# Mutating an antibody against a Pcc1-like protein

The target is the KEOPS complex Pcc1-like subunit from Haloarculaceae.

Target sequence: MSLQATPPTEVSADVSLRVPRGGSETLEAGVAGVLAAVDGVEDVAVDRVTSVRPTWTDIRVDADVSLTLRVDDERNTADGRTELLQAGFGVMAVNCVDVTGDA

Starting antibody Fv, numbered sequentially along each chain: VH: QVQLVQSGAEVKKPGASVKVSCKASGYTLTDYPMHWVRQAPGQGLEWMGRIDPENGETKYAPRLQDRVTMTRDTSTSTVYMELSSLRSEDTAVYYCARLDDDEEKGKRPQDYWGQGTTVTVSS VL: DVVMTQSPLSLPVTLGQPASISCKSSQSLEGDYGTIMLNWFQQRPGQSPRRLIYKVSNRNSGVPDRFSGSGSGTDFTLKISRVEAEDVGVYYCMQNNQDPATFGQGTRLEIK

In silico complex, binder last:
């Protein structure tokens, strides 16, 4: 594996996030930014925003997303993918993580 | 069942510092920001700042920014507010509060306040 | 900082009668995604404050429906449809639309 990049896994997921207020031009950009900050997450697309709840400190957002994960084979399991996303700062919940393709 | 219990009253001299604790029980501390609000005798409420206990990130009122520090200890479910270079104008009751505007699934938010900590600054 | 100005500062009311408290902000409270972060707090004598109203018009948990809030832009109102003895205290508006959060100076409600 000396020069080979970690293979990507395409997933879809239902997420609940804390998105910073005023930090992005659009809500979708804010959602994508929270997820992209998770190490191993790339190419975040927001498929649908299902709930938007402004709070004092942030905007709570429920969304359906598509993204690319680059994780070690050992952690590239249903539980491992969910745990990776769930551990992200600002990620409150991750549900329905489905593999949609490997690149 | 959520409770916020603050440390006891303090008497300080001008120029000293005070550190007030706020111990949370009945919920996971890191799930909610904690706010500090103070009230001088006979006066209104002043927001001092907040801490996000998940990562320790703080936001302070500009008037107090040079003198206030908020910290947390997640292992004891406690947040702290320290105010330095005390003046007589800092005599007040200091409250911690969990203030949440999230109405997820149609639930009305619930707020929780500490009992207040009286800090008296006198020479 | 957004300055919140309340009127009246002292409000004597006869038991069972309505009460109305005005709050004006120094700038329009234009909220994220149509949500204006304007609140009303009550502080009874000797007690910690409690929030009555959040996001202009929504009652917090456990708040009686005789309390209502309204307003937009810079002008906001708290109404109590029938004042009860337990309503004695000081009422504050507060904006948390932008940092720092700021309170009005308070309105002391008393039974006359």
């Amino acid at each position: 594996m000396s020069l080979q990049a970690t293979p990507p896994t395409e997933v879809s997921a239902d997420v609940s996030l804390r998105v910073p207020r005023g930090g992005s031009e659009t809500l979708e950009a804010g959602v994508a930014g929270v997820l992209a900050a998770v190490d191993g997450v790339e190419d975040v697309a927001v498929d649908r925003v299902t709930s938007v709840r402004p709070t004092w400190t942030d905007i709570r957002v429920d969304a359906d997303v598509s993204l690319t994960l680059r994780v070690d084979d050992e952690r590239n399991t249903a539980d491992g993918r969910t745990e990776l996303l769930q551990a992200g700062f600002g990620v409150m919940a991750v549900n329905c993580v489905d593999v949609t393709g490997d690149a | 069942q959520v409770q916020l219990v603050q440390s006891g009253a303090e008497v300080k001299k001008p120029g000293a510092s005070v550190k007030v604790s706020c111990k949370a029980s009945g919920y996971t501390l890191t799930d909610y920001p904690m706010h500090w609000v103070r009230q001088a005798p006979g006066q209104g409420l002043e927001w001092m700042g907040r801490i996000d206990p998940e990562n320790g990130e703080t936001k302070y009122a500009p008037r107090l920014q040079d003198r206030v520090t908020m910290t947390r200890d997640t292992s004891t479910s406690t947040v702290y507010m320290e105010l330095s270079s005390l003046r007589s104008e800092d005599t007040a009751v200091y409250y911690c509060a969990r203030l949440d505007d999230d109405e997820e699934k149609g639930k009305r938010p619930q707020d929780y306040w500490g009992q207040g900590t009286t800090v008296t600054v006198s020479s | 900082d957004v300055v919140m100005t309340q009127s009246p500062l002292s409000l004597p009311v006869t038991l069972g009668q309505p009460a109305s408290i005005s709050c004006k902000s120094s700038q329009s409270l234009e909220g994220d995604y149509g949500t204006i972060m304007l609140n009303w707090f009550q502080q009874r004598p000797g007690q910690s404050p409690r929030r009555l109203i959040y996001k202009v018009s929504n009652r917090n948990s456990g708040v009686p429906d005789r309390f209502s809030g309204s307003g937009s832009g810079t002008d906001f109102t708290l109404k109590i449809s029938r004042v009860e003895a337990e309503d004695v205290g000081v009422y504050y508006c507060m904006q948390n639309n932008q940092d720092p959060a700021t309170f009005g100076q308070g309105t002391r409600l008393e039974i006359k």

All structures and outcomes here are computed predictions, and none has been confirmed by experiment.

Mutant 1. Heavy D102Y/light M37Y replaces an aspartate that forms salt bridges with target Arg53 and Arg60, and a methionine resting on target Pro54 and Thr55. The mutant is predicted to fall far short of its parent, the starting design. It has no reliable modelled pose. Losing the salt bridges is a plausible cause, though either tyrosine could also be too bulky.

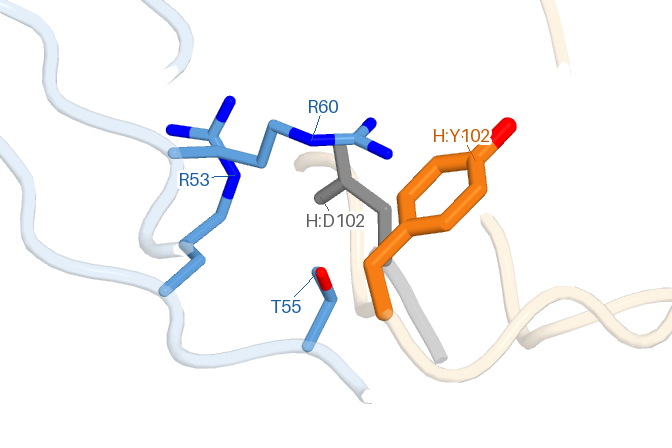
Heavy D102Y laid onto the parent's pose near target Arg53, Thr55 and Arg60, with the old side chain gray, the new one orange and target residues blue. Here and below, any dashes link polar atoms that lie close in one sampled model; only those that persist from model to model count as bonds in the text.

Mutant 2. Heavy L99F/light Y33L changes a leucine against target Trp56 and a tyrosine against target Leu27, Val52 and Ile59. The pair sharply lowers predicted affinity. The antibody cannot be placed with confidence, perhaps because one hydrophobic contact is overfilled and the other underfilled.

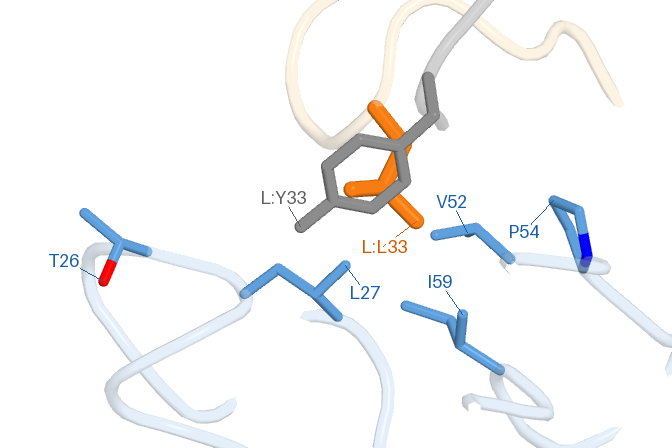
Light Y33L near target Leu27, Val52, Pro54 and Ile59.

Mutant 3. Heavy H35K/L99I alters two residues that both touch target Trp56. Once they change, the antibody is expected to grip far more loosely than the parent. No dependable pose emerges, but a charged lysine and a beta-branched isoleucine may make a poor lining for the tryptophan's pocket.

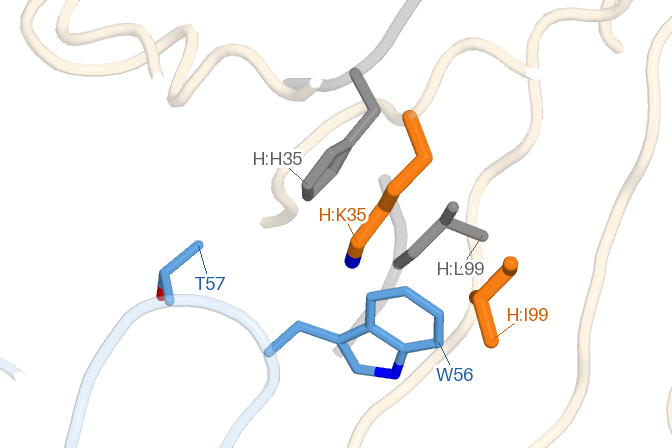
Heavy H35K/L99I near target Trp56 and Thr57.

Mutant 4. Heavy E54D/E104D shortens two glutamates: the first pairs with target Arg18 and touches Phe89, while the second lies against target Arg53. With these mutations introduced, predicted affinity falls. The pose is uncertain, but both charges are preserved, which suggests that reach matters at one site or both.

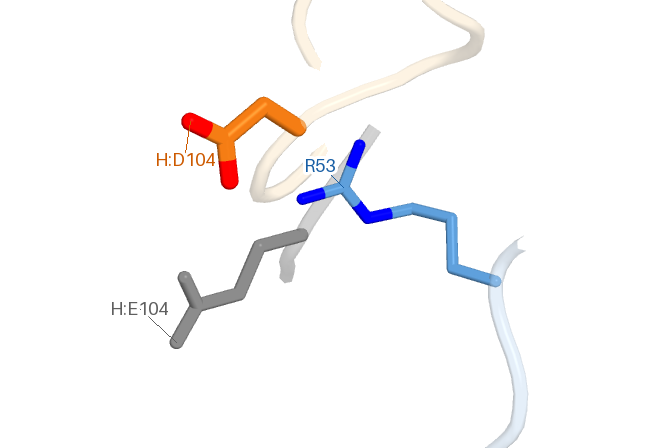
Heavy E104D near target Arg53.

Mutant 5. Heavy E54Q/light Y33W neutralizes the glutamate paired with target Arg18 and enlarges the ring on target Leu27, Val52 and Ile59. With both installed, the antibody is predicted to be a far inferior binder. Without a trustworthy pose, the lost charge and the wider ring both remain possible causes.

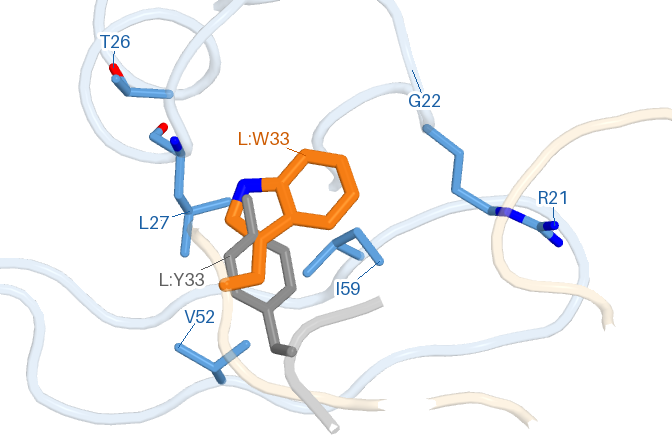
Light Y33W near target Arg21, Leu27, Val52 and Ile59.

Mutant 6. Light Y33L/N96F changes that same tyrosine, plus an asparagine that touches target Trp56 and hydrogen-bonds through its backbone to target Arg21. This variant shows poorer predicted binding. Light Phe96 keeps those contacts and adds target Thr55, but light Leu33 only grazes target Val52. The pose shifts, breaking heavy Glu54's salt bridge and bringing heavy Arg50 near target Arg21, so lost contacts and charge repulsion may both contribute.

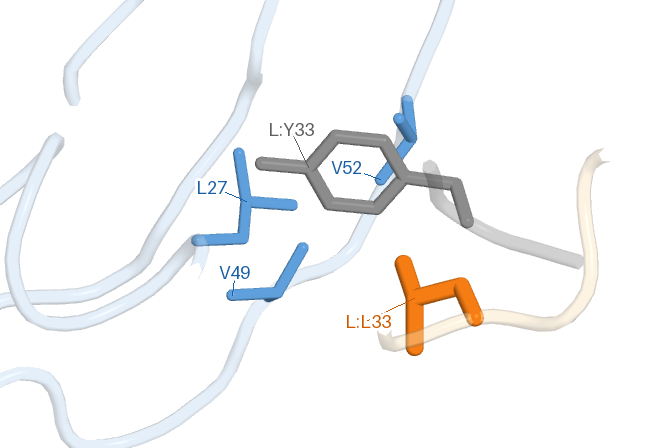
Light Y33L near target Leu27, Val49 and Val52, with the parent laid onto the new pose.

Mutant 7. Heavy D31E/E104Y changes an aspartate with no steady target contact and the glutamate against target Arg53. The mutant is predicted to outperform the parent and takes its place. Heavy Tyr104 lies against target Ser16 and Met92, and heavy Asp102 gains contact with target Thr55. Heavy Glu31 stays disengaged, so added aromatic packing is a likely explanation, although neither mutation is tested alone.

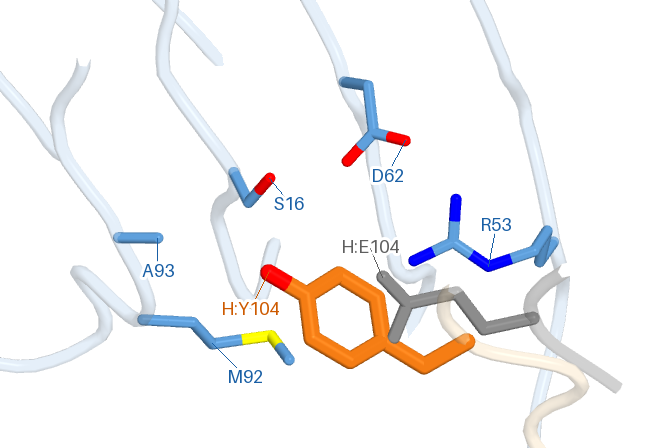
Heavy E104Y near target Ser16, Arg53, Asp62 and Met92.

Mutant 8. Heavy D52E/E54Y changes two acids that share target Arg18, the second also touching target Phe89. The pair raises predicted affinity and is carried forward. Heavy Glu52 keeps its salt bridge and reaches target Phe89, while heavy Tyr54 rests on target Gly88 and Phe89 and hydrogen-bonds to the backbone of Ala87 and Phe89. One acid may be enough for the arginine, freeing its neighbour to engage this loop.

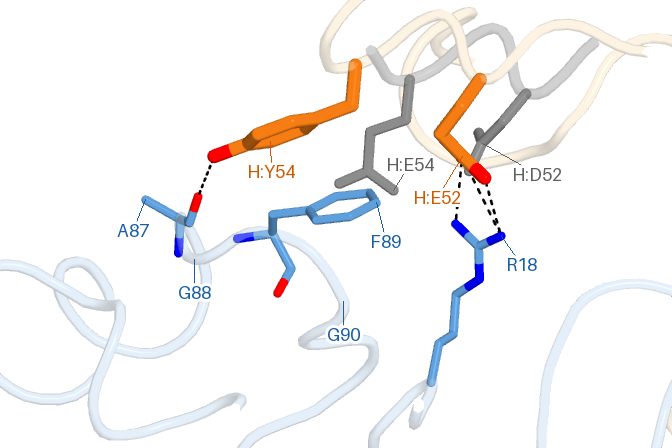
Heavy D52E/E54Y near target Arg18, Ala87, Gly88 and Phe89.

Mutant 9. Heavy N55Y/light M37K replaces an asparagine that now just brushes target Phe89 and the methionine on target Thr55. Once both are made, the expected grip is much looser than the parent's. The modelled pose is unreliable; one possibility is that lysine brings an unpaired charge into a spot suited to neutral packing.

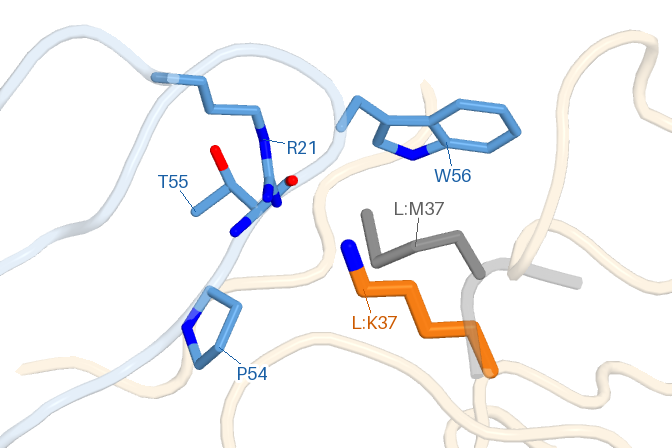
Light M37K near target Arg21, Pro54, Thr55 and Trp56.

Mutant 10. Light K55D/A101M changes a lysine hydrogen-bonded to the backbone of target Pro54 and an alanine touching target Trp56. With these introduced, predicted affinity falls steeply. No clear pose results, but aspartate cannot donate the lysine's hydrogen bond, and methionine may crowd the tryptophan.

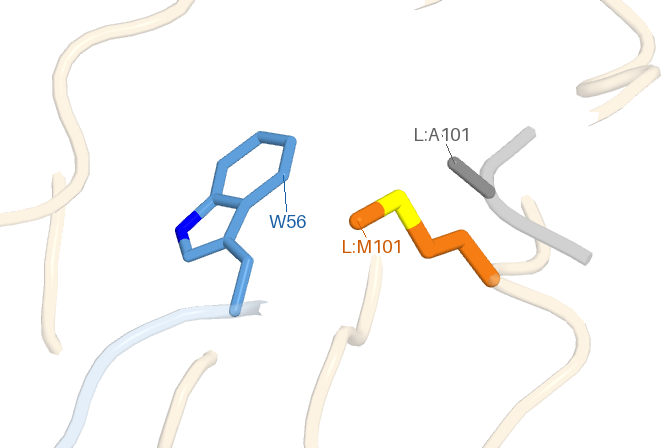
Light A101M near target Trp56.

Mutant 11. Heavy E52I/Y104S removes the glutamate contacting target Arg18 and Phe89, and the tyrosine contacting target Ser16 and Met92. The result is predicted to be an inferior binder. Heavy Ile52 makes no lasting contact, heavy Ser104 only skims target Arg53, and heavy Tyr54 loses its hydrogen bonds to the target backbone. The salt bridge may therefore help hold that tyrosine in place, though the missing ring at heavy 104 could matter too.

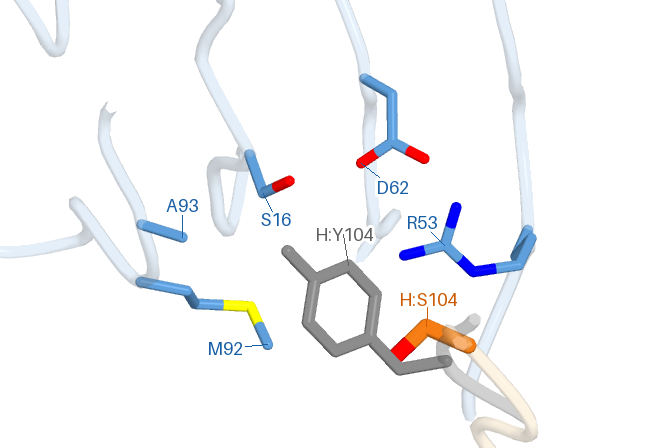
Heavy Y104S near target Ser16, Arg53, Asp62 and Met92.

Mutant 12. Heavy E52D/light K55Y shortens the acid paired with target Arg18 and replaces the lysine bonded to target Pro54. This variant shows far poorer predicted binding, with no convincing pose. Heavy Asp52 forms the salt bridge in the starting design, which casts suspicion on losing the lysine, but the shorter acid may also fit less well beside heavy Tyr54.

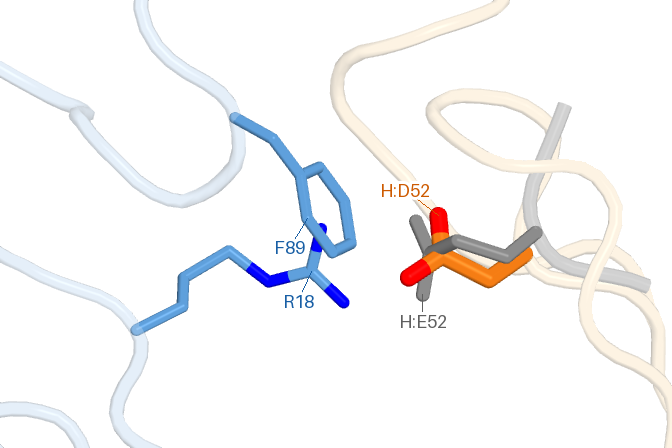
Heavy E52D laid onto the parent's pose near target Arg18 and Phe89.

Mutant 13. Heavy E103D/R108K makes two charge-preserving swaps, at a glutamate that grazes target Arg53 and an arginine with no steady target contact. The mutant is predicted to outperform the parent, and both mutations are kept. Neither new residue adds a contact. Heavy Tyr104 trades target Ser16 for Arg53, and the backbone of light Asn97 regains a hydrogen bond to target Arg21. The effect may be indirect, through loop shape, but the contacts do not clearly explain it.

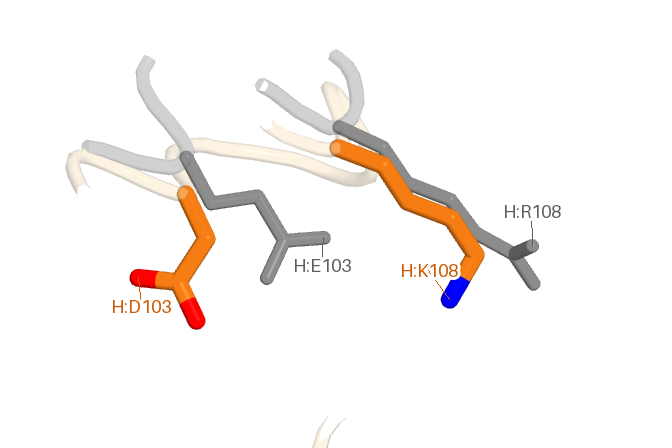
Heavy E103D/R108K, with no target residue close enough to draw.

Mutant 14. Heavy Y54E/Y104E restores two original glutamates, replacing one tyrosine on target Ala87 to Phe89 and another that now touches target Arg53 and hydrogen-bonds to Asp62. This greatly lowers predicted affinity. Heavy Glu104 forms a salt bridge with target Arg53, but heavy Glu54 holds nothing steadily and heavy Glu52 loses target Arg18. The new charge pair apparently cannot make up for those losses.

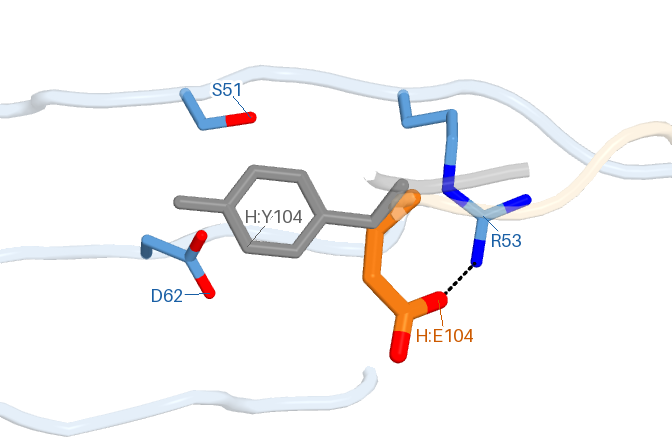
Heavy Y104E near target Ser51, Arg53 and Asp62.

Mutant 15. Light M37F/N96V changes the methionine on target Thr55 and the asparagine on target Trp56. With both changed, the antibody is expected to hold the target far more loosely than the parent does. Its placement is uncertain, but a rigid ring and a branched valine may fit poorly around this target loop.

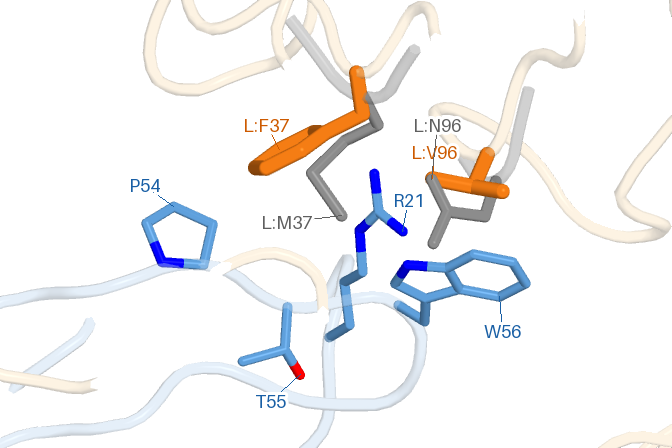
Light M37F/N96V near target Arg21, Pro54, Thr55 and Trp56.

Mutant 16. Heavy H35N/R50T puts smaller residues in place of the histidine against target Trp56 and the arginine against target Thr57. With these introduced, predicted affinity drops sharply. There is no reliable pose to inspect, though shorter side chains could leave gaps around both target residues.

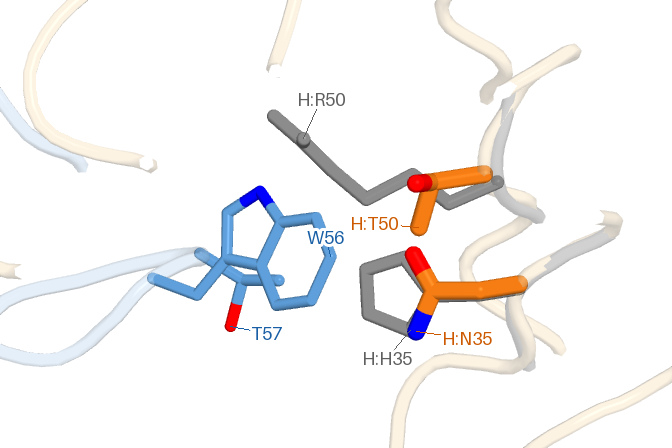
Heavy H35N/R50T laid onto the parent's pose near target Trp56 and Thr57.

Mutant 17. Heavy Y54D/Y104D swaps in aspartates for the tyrosine on target Ala87 to Phe89 and the one on target Arg53 and Asp62. The modelled result is a far inferior binder. The pose shifts, heavy Asp54 has no stable partner, heavy Asp104 hardly reaches target Arg53, and heavy Glu52 again loses its salt bridge. Acids of either length seem unable to replace this pair of rings.

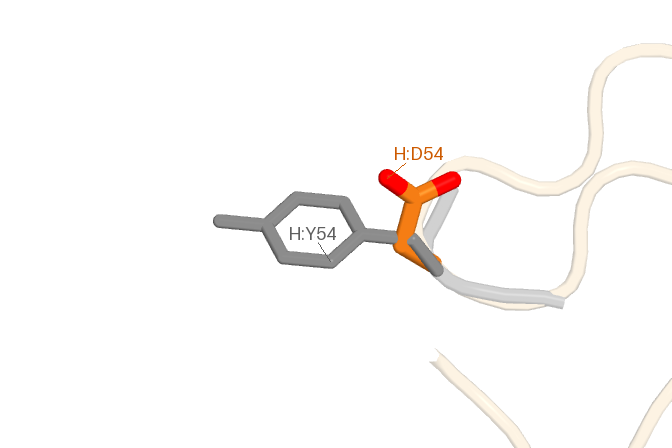
Heavy Y54D, with the parent laid onto the new pose and no target residue close enough to draw.

The best design is mutant 13, which carries heavy D31E/D52E/E54Y/E103D/E104Y/R108K and the original light chain. It is predicted to bind far better than the starting design, with moderate confidence in its modelled interface.

Final sequence: VH: QVQLVQSGAEVKKPGASVKVSCKASGYTLTEYPMHWVRQAPGQGLEWMGRIEPYNGETKYAPRLQDRVTMTRDTSTSTVYMELSSLRSEDTAVYYCARLDDDDYKGKKPQDYWGQGTTVTVSS VL: DVVMTQSPLSLPVTLGQPASISCKSSQSLEGDYGTIMLNWFQQRPGQSPRRLIYKVSNRNSGVPDRFSGSGSGTDFTLKISRVEAEDVGVYYCMQNNQDPATFGQGTRLEIK

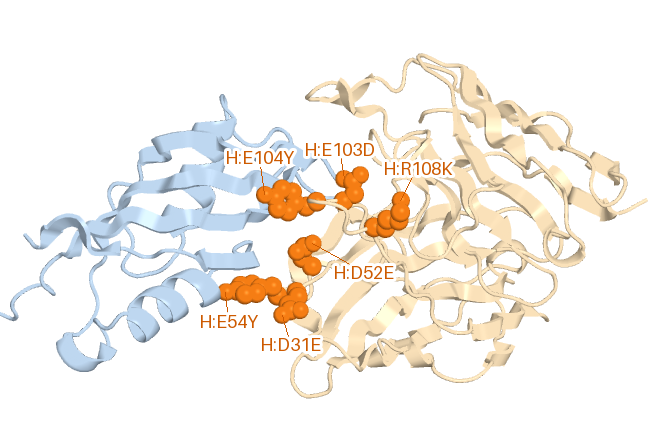
The final complex, with the target pale blue, the antibody pale orange and side chains that differ from the start as orange spheres.

What does this target want from a binder? The predictions favor keeping the close fit around its loop from Pro54 to Thr57. Heavy His35, Trp47 and Leu99 and light Met94, Asn96 and Ala101 surround target Trp56. Nearby, heavy Arg50 and light Met37 supply packing, light Lys55 donates a hydrogen bond to the target backbone, and light Tyr33 covers a hydrophobic patch that includes target Val52 and Ile59.

Around that core, the predictions favor a mix of acids and aromatic rings. Heavy Glu52 pairs with target Arg18, heavy Asp100 with target Arg60, and heavy Asp102 with target Arg53 and Arg60. Tyrosines at heavy 54 and 104 provide both packing and hydrogen bonds.

The predictions argue against trading both tyrosines for acids, even with target arginines close by, and against changing the size, shape or charge of the core residues. Because every mutation comes in a pair, these preferences are firmer for the combinations than for any single position.